Scientist: The target is the type IV pilin PilA from Enterobacteriaceae: MGIIAILSAIGIPAYENYLRKAALTDLLQTFVPYRTAIELCALDHGGLTPCDGGSNGIPSPTTTRYLSAMSVAKGVVTLTGQESLNGLGVTLTPTWDNAEGVTGWQRVCTITGNSALQQACEDVFRVK

The starting binder is a nanobody, numbered sequentially along its chain: EVQLVESGGGLVQAGGSLRLSCVASGISISSHVMAWYRQPPGNERDWVATIADDSTTYADSVKGRFTVSRDNAKNTLYLQMNSLEPEDTATYYCWDGDVLIWGQGTLVTVSS

In silico complex, binder last:
Amino acid sequence: MGIIAILSAIGIPAYENYLRKAALTDLLQTFVPYRTAIELCALDHGGLTPCDGGSNGIPSPTTTRYLSAMSVAKGVVTLTGQESLNGLGVTLTPTWDNAEGVTGWQRVCTITGNSALQQACEDVFRVK
Amino acid sequence: EVQLVESGGGLVQAGGSLRLSCVASGISISSHVMAWYRQPPGNERDWVATIADDSTTYADSVKGRFTVSRDNAKNTLYLQMNSLEPEDTATYYCWDGDVLIWGQGTLVTVSS
Repeated sequence: MGIIAILSAIGIPAYENYLRKAALTDLLQTFVPYRTAIELCALDHGGLTPCDGGSNGIPSPTTTRYLSAMSVAKGVVTLTGQESLNGLGVTLTPTWDNAEGVTGWQRVCTITGNSALQQACEDVFRVK
Repeated sequence: EVQLVESGGGLVQAGGSLRLSCVASGISISSHVMAWYRQPPGNERDWVATIADDSTTYADSVKGRFTVSRDNAKNTLYLQMNSLEPEDTATYYCWDGDVLIWGQGTLVTVSS
């Protein structure tokens, strides 16, 4: 699927999947500043409890073309999709280690009845 | 059926106050992350306030004027809006961040 397929296109479904992945990449880029700020908040406070959106150096919740709502509560980020991402929820949970701080992030993609969008979200928001 | 229903919107003069309610049915919101958003006419939806457990946070534009609160016994989220300005004119939406659902919205119009 990574080959240039537009001119040799299988049809509208392949193009729609490409657009979903582009929208999901935009959503991931929206998350990046929150990740950085949460990691700093947790380090500064020795934990995630005070790390809420709009406080302790963490940006306020925002909306974008593809993001209708979000929250940051105790370091957990929740994103609600819109437009081509309608019905999608993404939960990003930091992994806390008392010695090293935030050592990673777990990502859960939630959607009802849209396996193509579920797979695209899991491809873009890979757990590492 | 799980739903959030906002009420309390209306027309108010600048400097006035309104209290919005968001009643949840089909779920308990007592431990949920809840938020208010608003959509000014012709614009994108903007974050207003969040309540998580006993913590509240506010957009800079409403700090000191708006207060979000929750009554768990009534399964209701509130937004107390004081010192209203024409720029606060918008449809106000309740959002539950744990189950990822929206209310239908209630219109607030602030005249100068």

Where do they meet?

Colleague: On the target's strands around Ala69, Thr80 and Gly89, and its loops around Asp52, Pro61 and Lys74. The binder's framework and CDR3 cover the strands, while CDR2 and further framework residues meet the loops. All structures and binding outcomes here are computed, not measured.

Scientist: Is Asp53→Met/Trp95→Glu/Gly97→Ser in the binder likely to gain or lose affinity?

Colleague: It is predicted to lose a great deal, with no reliable pose. In the parent, CDR2's Asp53 forms a salt bridge with target Lys74. In CDR3, Trp95 lies on target Ala69, Met70 and Ser71, and Gly97 grazes target Thr78. Glutamate may suit that uncharged surface poorly, but the three changes share the result.

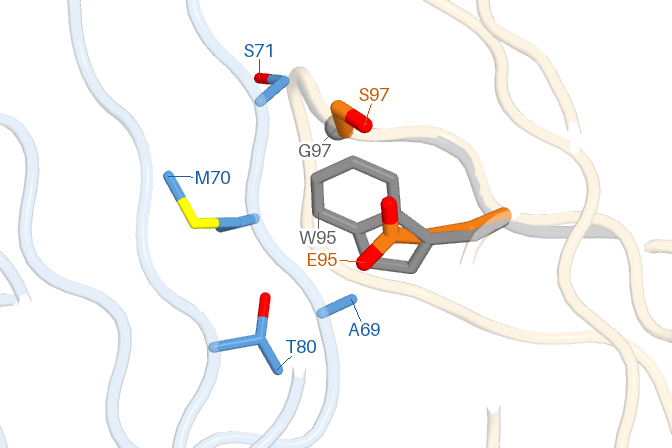
Trp95→Glu/Gly97→Ser overlaid on the parent's pose near target Ala69, Met70 and Ser71, with old side chains gray, new ones orange and target residues blue. Here and below, any dashes link polar atoms that lie close in one sampled model; the discussion ignores those that don't recur across predictions.

Scientist: What is the net effect of Ser55→Trp/Trp95→Arg?

Colleague: A large predicted loss, with no dependable pose. The parent's Ser55, in CDR2, hydrogen-bonds to target Asp52. Bulk there, or a flexible charged chain replacing Trp95's flat ring, could be responsible.

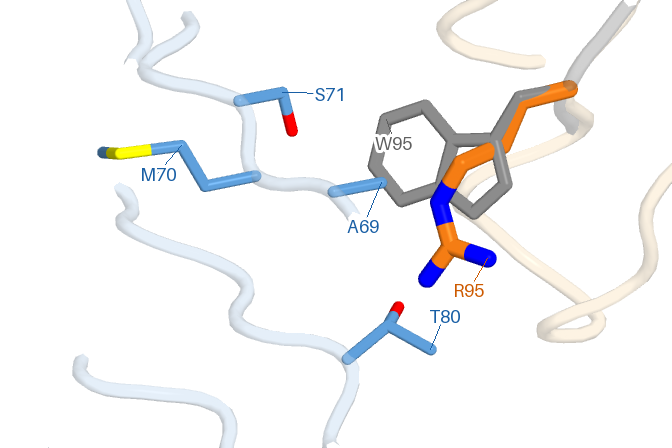
Trp95→Arg overlaid on the parent's pose near target Ala69, Met70 and Ser71.

Scientist: Is weaker binding predicted for Trp95→Tyr/Gly97→Met?

Colleague: Yes, much weaker binding is predicted, and the pose is uncertain. Tyrosine stays aromatic but may cover the target's strand less fully, or methionine may crowd target Thr78.

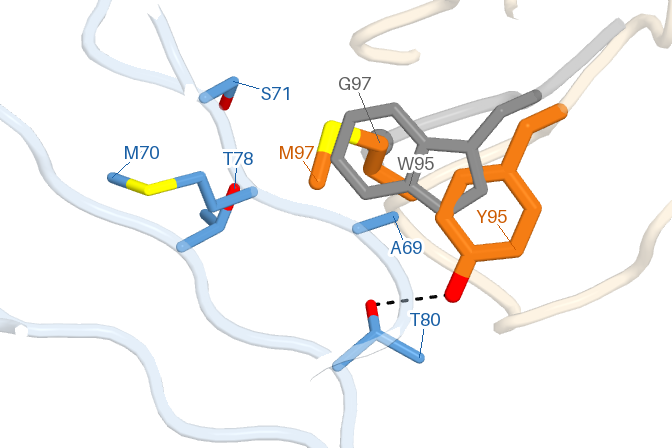
Trp95→Tyr/Gly97→Met near target Ala69, Met70, Ser71 and Thr78.

Scientist: Would Ser55→Asp/Thr57→Ile/Leu100→Arg be worth keeping?

Colleague: No, predicted binding declines steeply, and no clear pose emerges. Aspartate could repel target Asp52. Isoleucine lacks the hydroxyl of CDR2's Thr57, a residue that hydrogen-bonds to target Gly53's backbone. Arginine brings charge where CDR3's Leu100 rests on target Gly89. Any of these could matter.

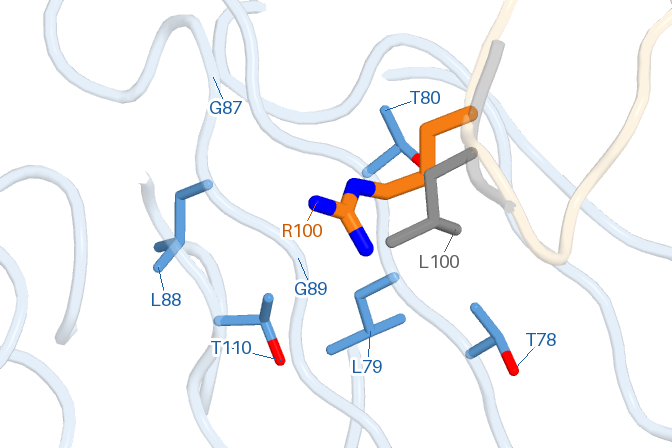
Leu100→Arg near target Thr78, Thr80 and Gly89.

Scientist: How does Asp53→Glu/Ser55→Thr/Gly97→Asn affect the favourability of binding?

Colleague: It goes down in the model. Glu53 retains the salt bridge to target Lys74, and Asn97 gains packing and a hydrogen bond with target Thr78. But Thr55 only brushes target Asp52 and Lys74, losing serine's hydrogen bond. An added contact need not improve the whole.

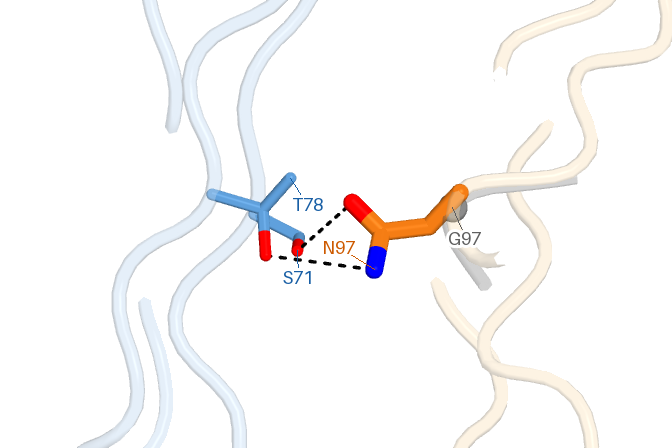
Gly97→Asn near target Ser71 and Thr78.

Scientist: What is the expected outcome of Asp53→Glu/Gly97→Gln/Leu100→Asp?

Colleague: Likely badly impaired, without a trustworthy pose. Glu53 could still reach target Lys74 in the previous step, so suspicion falls more on glutamine crowding target Thr78, or on the cost of burying aspartate against target Gly89.

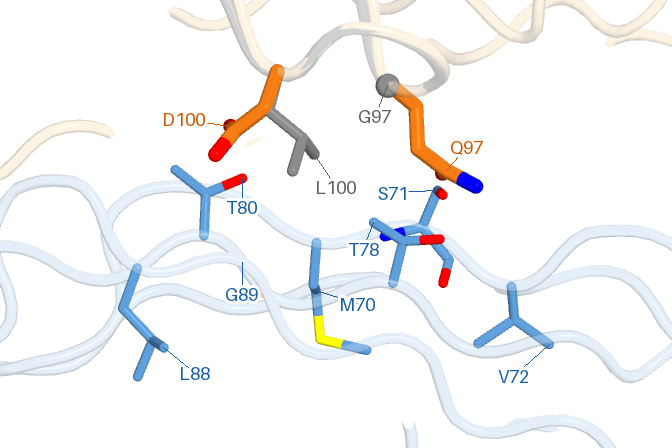
Leu100→Asp/Gly97→Gln overlaid on the parent's pose near target Thr78, Thr80 and Gly89.

Scientist: Is Thr50→Phe likely to gain or lose affinity?

Colleague: It is expected to lose heavily, with no settled pose. The parent's Thr50, in CDR2, only skims target Pro61. Light contact apparently does not mean there is room for a ring.

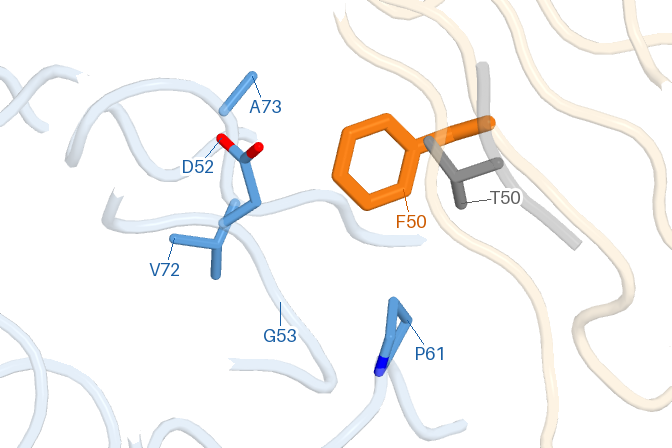
Thr50→Phe near target Pro61, Val72 and Ala73.

Scientist: What is the net effect of Val33→Thr/Leu100→Trp?

Colleague: A predicted net gain, so this becomes the parent. In CDR1, Thr33 brushes target Ser71 and Ala73 just as valine does. Trp100 extends leucine's contact with target Gly89 to Thr78, Thr80 and Thr110. The binder's Trp95 also gains packing against target Thr80, and its framework Trp102 a hydrogen bond to target Ser68. Wider coverage plausibly helps, though neither change is isolated.

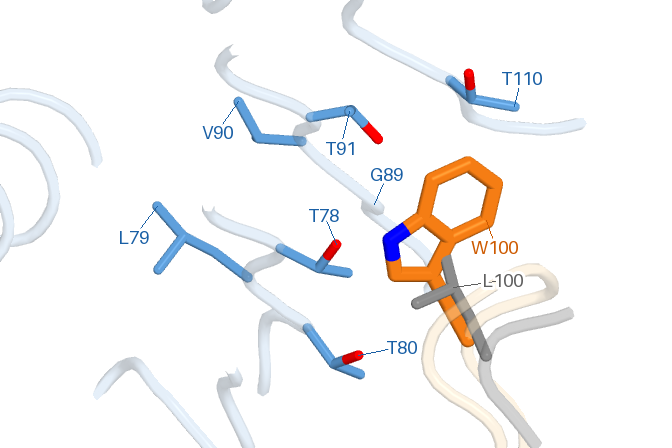
Leu100→Trp near target Thr78, Thr80, Gly89 and Thr110.

Scientist: Is weaker binding expected from Trp100→His?

Colleague: No, far better binding is predicted, and His100 is carried forward. It gives up tryptophan's packing against target Thr78 and Thr110, keeps Thr80 and Gly89, and hydrogen-bonds to the target's Thr80 and Leu79 backbone. A compact ring whose nitrogens find partners seems to suit this polar patch better than sheer area does.

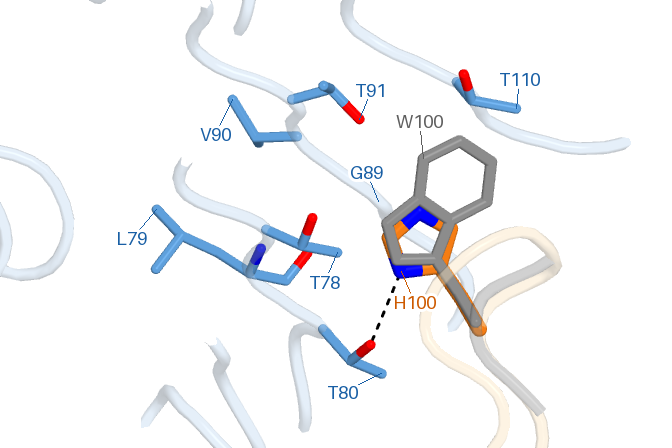
Trp100→His near target Leu79, Thr80 and Gly89.

Scientist: Would Thr57→Gln/Gly97→Thr be worth keeping?

Colleague: No, predicted binding falls sharply. Gln57 lies against target Asp52, as threonine does, and Thr97 presses on target Thr78, which glycine only grazes. These contacts don't explain the loss, though CDR3 may need glycine's backbone freedom.

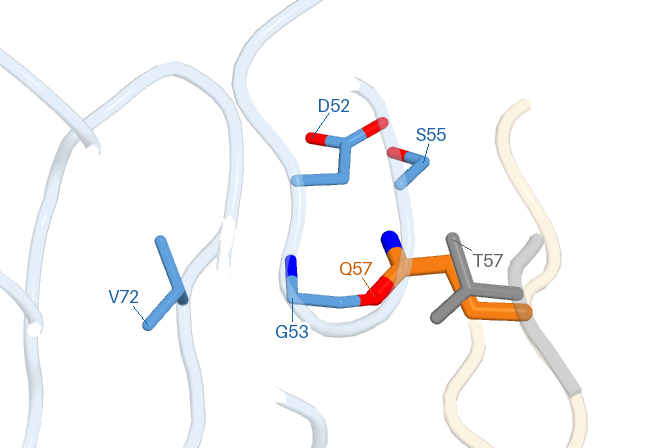
Thr57→Gln near target Asp52 and Gly53.

Scientist: How does Ser28→Thr/Ala52→His affect the favourability of binding?

Colleague: It is essentially unaffected in the model, so the parent stays. The binder's position 28, in CDR1, makes no lasting contact either way. In CDR2, His52 turns alanine's light touch on target Ala73 into packing against Ala73 and Lys74, with no evident benefit.

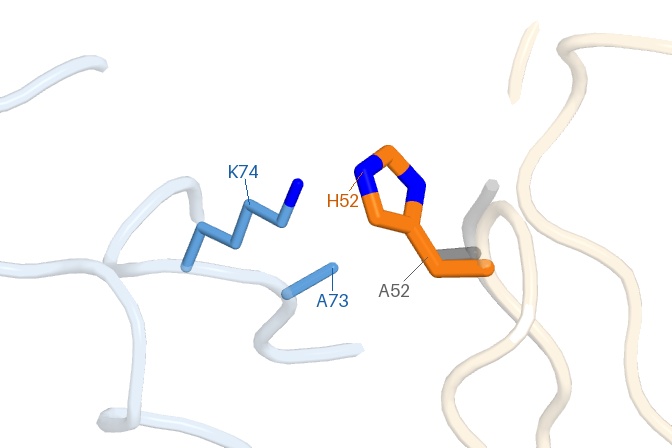
Ala52→His near target Ala73 and Lys74.

Scientist: What is the expected outcome of Thr50→Leu?

Colleague: Likely severely impaired. Leucine packs against target Ser71, which this parent's threonine just brushes. As with phenylalanine, extra bulk or the missing hydroxyl may be the cost.

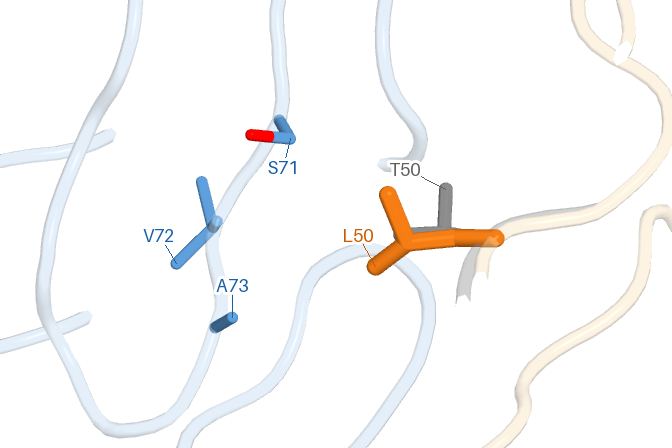
Thr50→Leu near target Ser71, Val72 and Ala73.

Scientist: Is Ala52→His/Asp98→Gly likely to gain or lose affinity?

Colleague: Predicted affinity holds about level, so neither change is kept. His52 again settles against target Ala73 and Lys74, while CDR3's position 98 has no consistent target contact as aspartate or glycine.

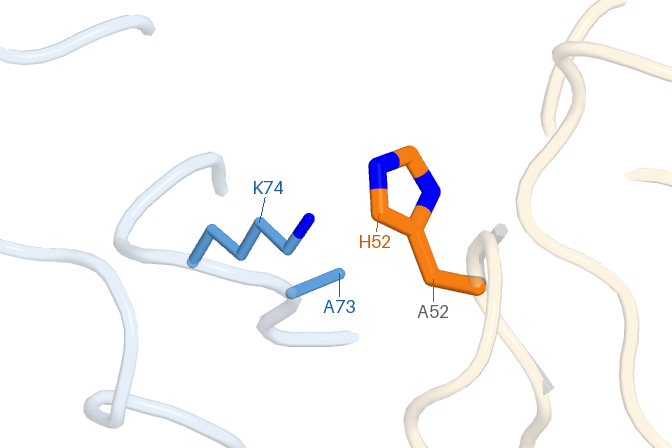
Ala52→His near target Ala73 and Lys74.

Scientist: What is the net effect of Asp53→Leu?

Colleague: Little or none is predicted, and Asp53 stays. Leucine loses the salt bridge to target Lys74 and finds no stable replacement contact. The bridge seems to contribute little, perhaps because water competes for both charges.

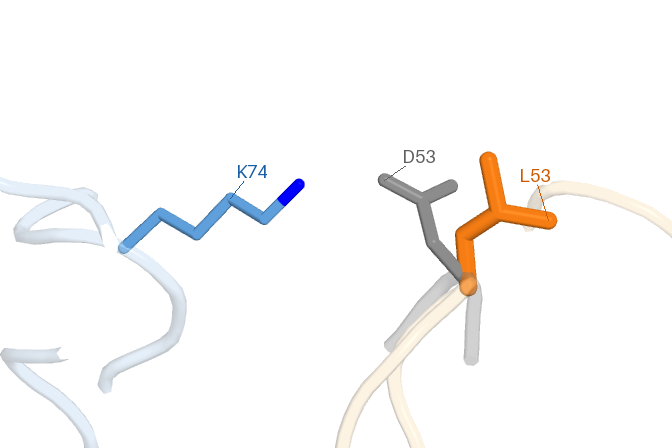
Asp53→Leu near target Lys74.

Scientist: Is weaker binding predicted for Trp95→His/His100→Val?

Colleague: Yes, much weaker binding is expected, with no credible pose. The parent's Trp95 now spans target Ala69 to Ser71, Thr78 and Thr80, hydrogen-bonding to Thr80. Histidine offers less surface there, and valine's side chain cannot make His100's hydrogen bonds. Either loss could be decisive.

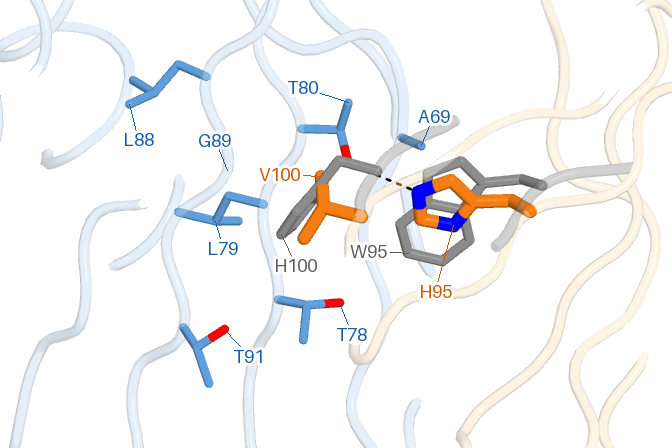
His100→Val/Trp95→His near target Ala69, Leu79, Thr80 and Gly89.

Scientist: Would Ser28→Thr alone be worth keeping?

Colleague: Not especially; predicted binding barely changes, and the parent stands. Neither side chain stays in touch with the target, so the added methyl has nothing there to grip.

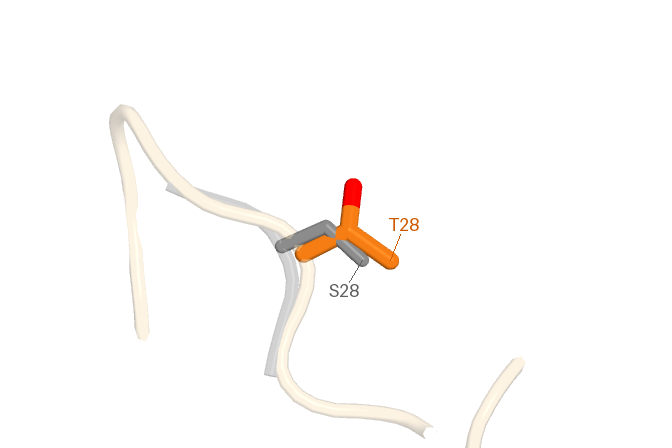
Ser28→Thr, with no target residue close enough to be drawn.

Scientist: How does Ala52→His/Asp54→Ile/Ser55→Gly affect the favourability of binding?

Colleague: It goes up in the model, and all three CDR2 changes are kept. The binder's His52 packs against target Ala73 and Lys74 as in earlier variants, but now also against target Asp52, with a hydrogen bond. Ile54 leans on target Lys74, presumably its hydrocarbon stem, where aspartate has no lasting contact. Gly55 gives up serine's hydrogen bond to target Asp52, perhaps making room for histidine. The credit belongs to the combination.

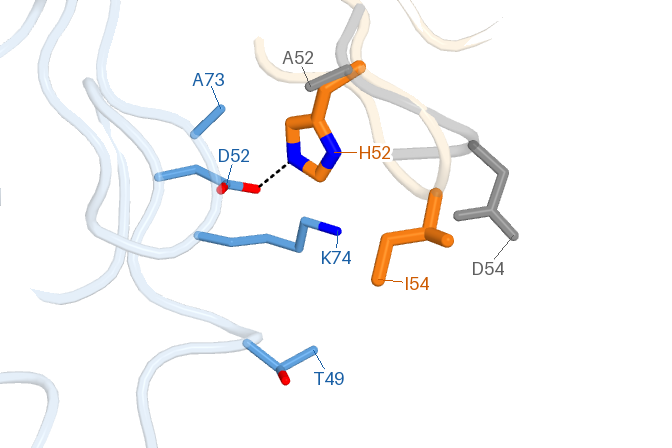
Ala52→His/Asp54→Ile near target Asp52, Ala73 and Lys74.

Scientist: Which design is best overall?

Colleague: The one carrying Val33→Thr/Ala52→His/Asp54→Ile/Ser55→Gly/Leu100→His, predicted to bind far better than the start, with a confidently modelled interface: EVQLVESGGGLVQAGGSLRLSCVASGISISSHTMAWYRQPPGNERDWVATIHDIGTTYADSVKGRFTVSRDNAKNTLYLQMNSLEPEDTATYYCWDGDVHIWGQGTLVTVSS

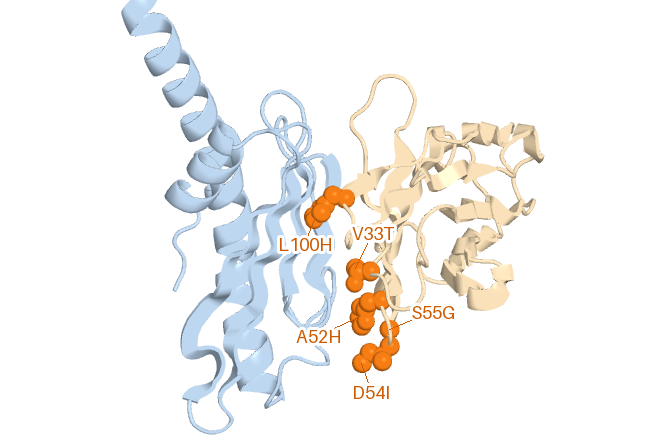
The final complex, with the target pale blue, the binder pale orange and side chains that differ from the start as orange spheres.

Scientist: So what does this target want from a binder?

Colleague: The predictions favor rings laid across its strands, with hydrogen bonds anchoring them. That means the binder's broad Trp95 over target Ala69 to Ser71 and Thr80, and compact, polar His100 at target Leu79, Thr80 and Gly89, the clearest single gain.

Framework residues supply contacts too, though none is varied here. The binder's Tyr37 packs on target Thr63 and Ala69 and hydrogen-bonds to Met70's backbone. Its Arg45 makes a backbone hydrogen bond with target Thr63, its Trp47 covers target Ser60 and Pro61, and its Trp102 meets target Ser68 and Ala69.

In CDR2, the predictions favor His52, Ile54 and Gly55 together, facing target Asp52 and Lys74, with Thr57 bonded to target Gly53's backbone. The binder's Asp53 salt bridge looks dispensable, and its positions 28 and 98 appear to offer little.

They argue against bulky hydrophobic residues at binder position 50. Replacing the binder's Trp95, Thr57 or Gly97, or putting a charge at its position 100, also looks risky, although those changes appear only in combinations.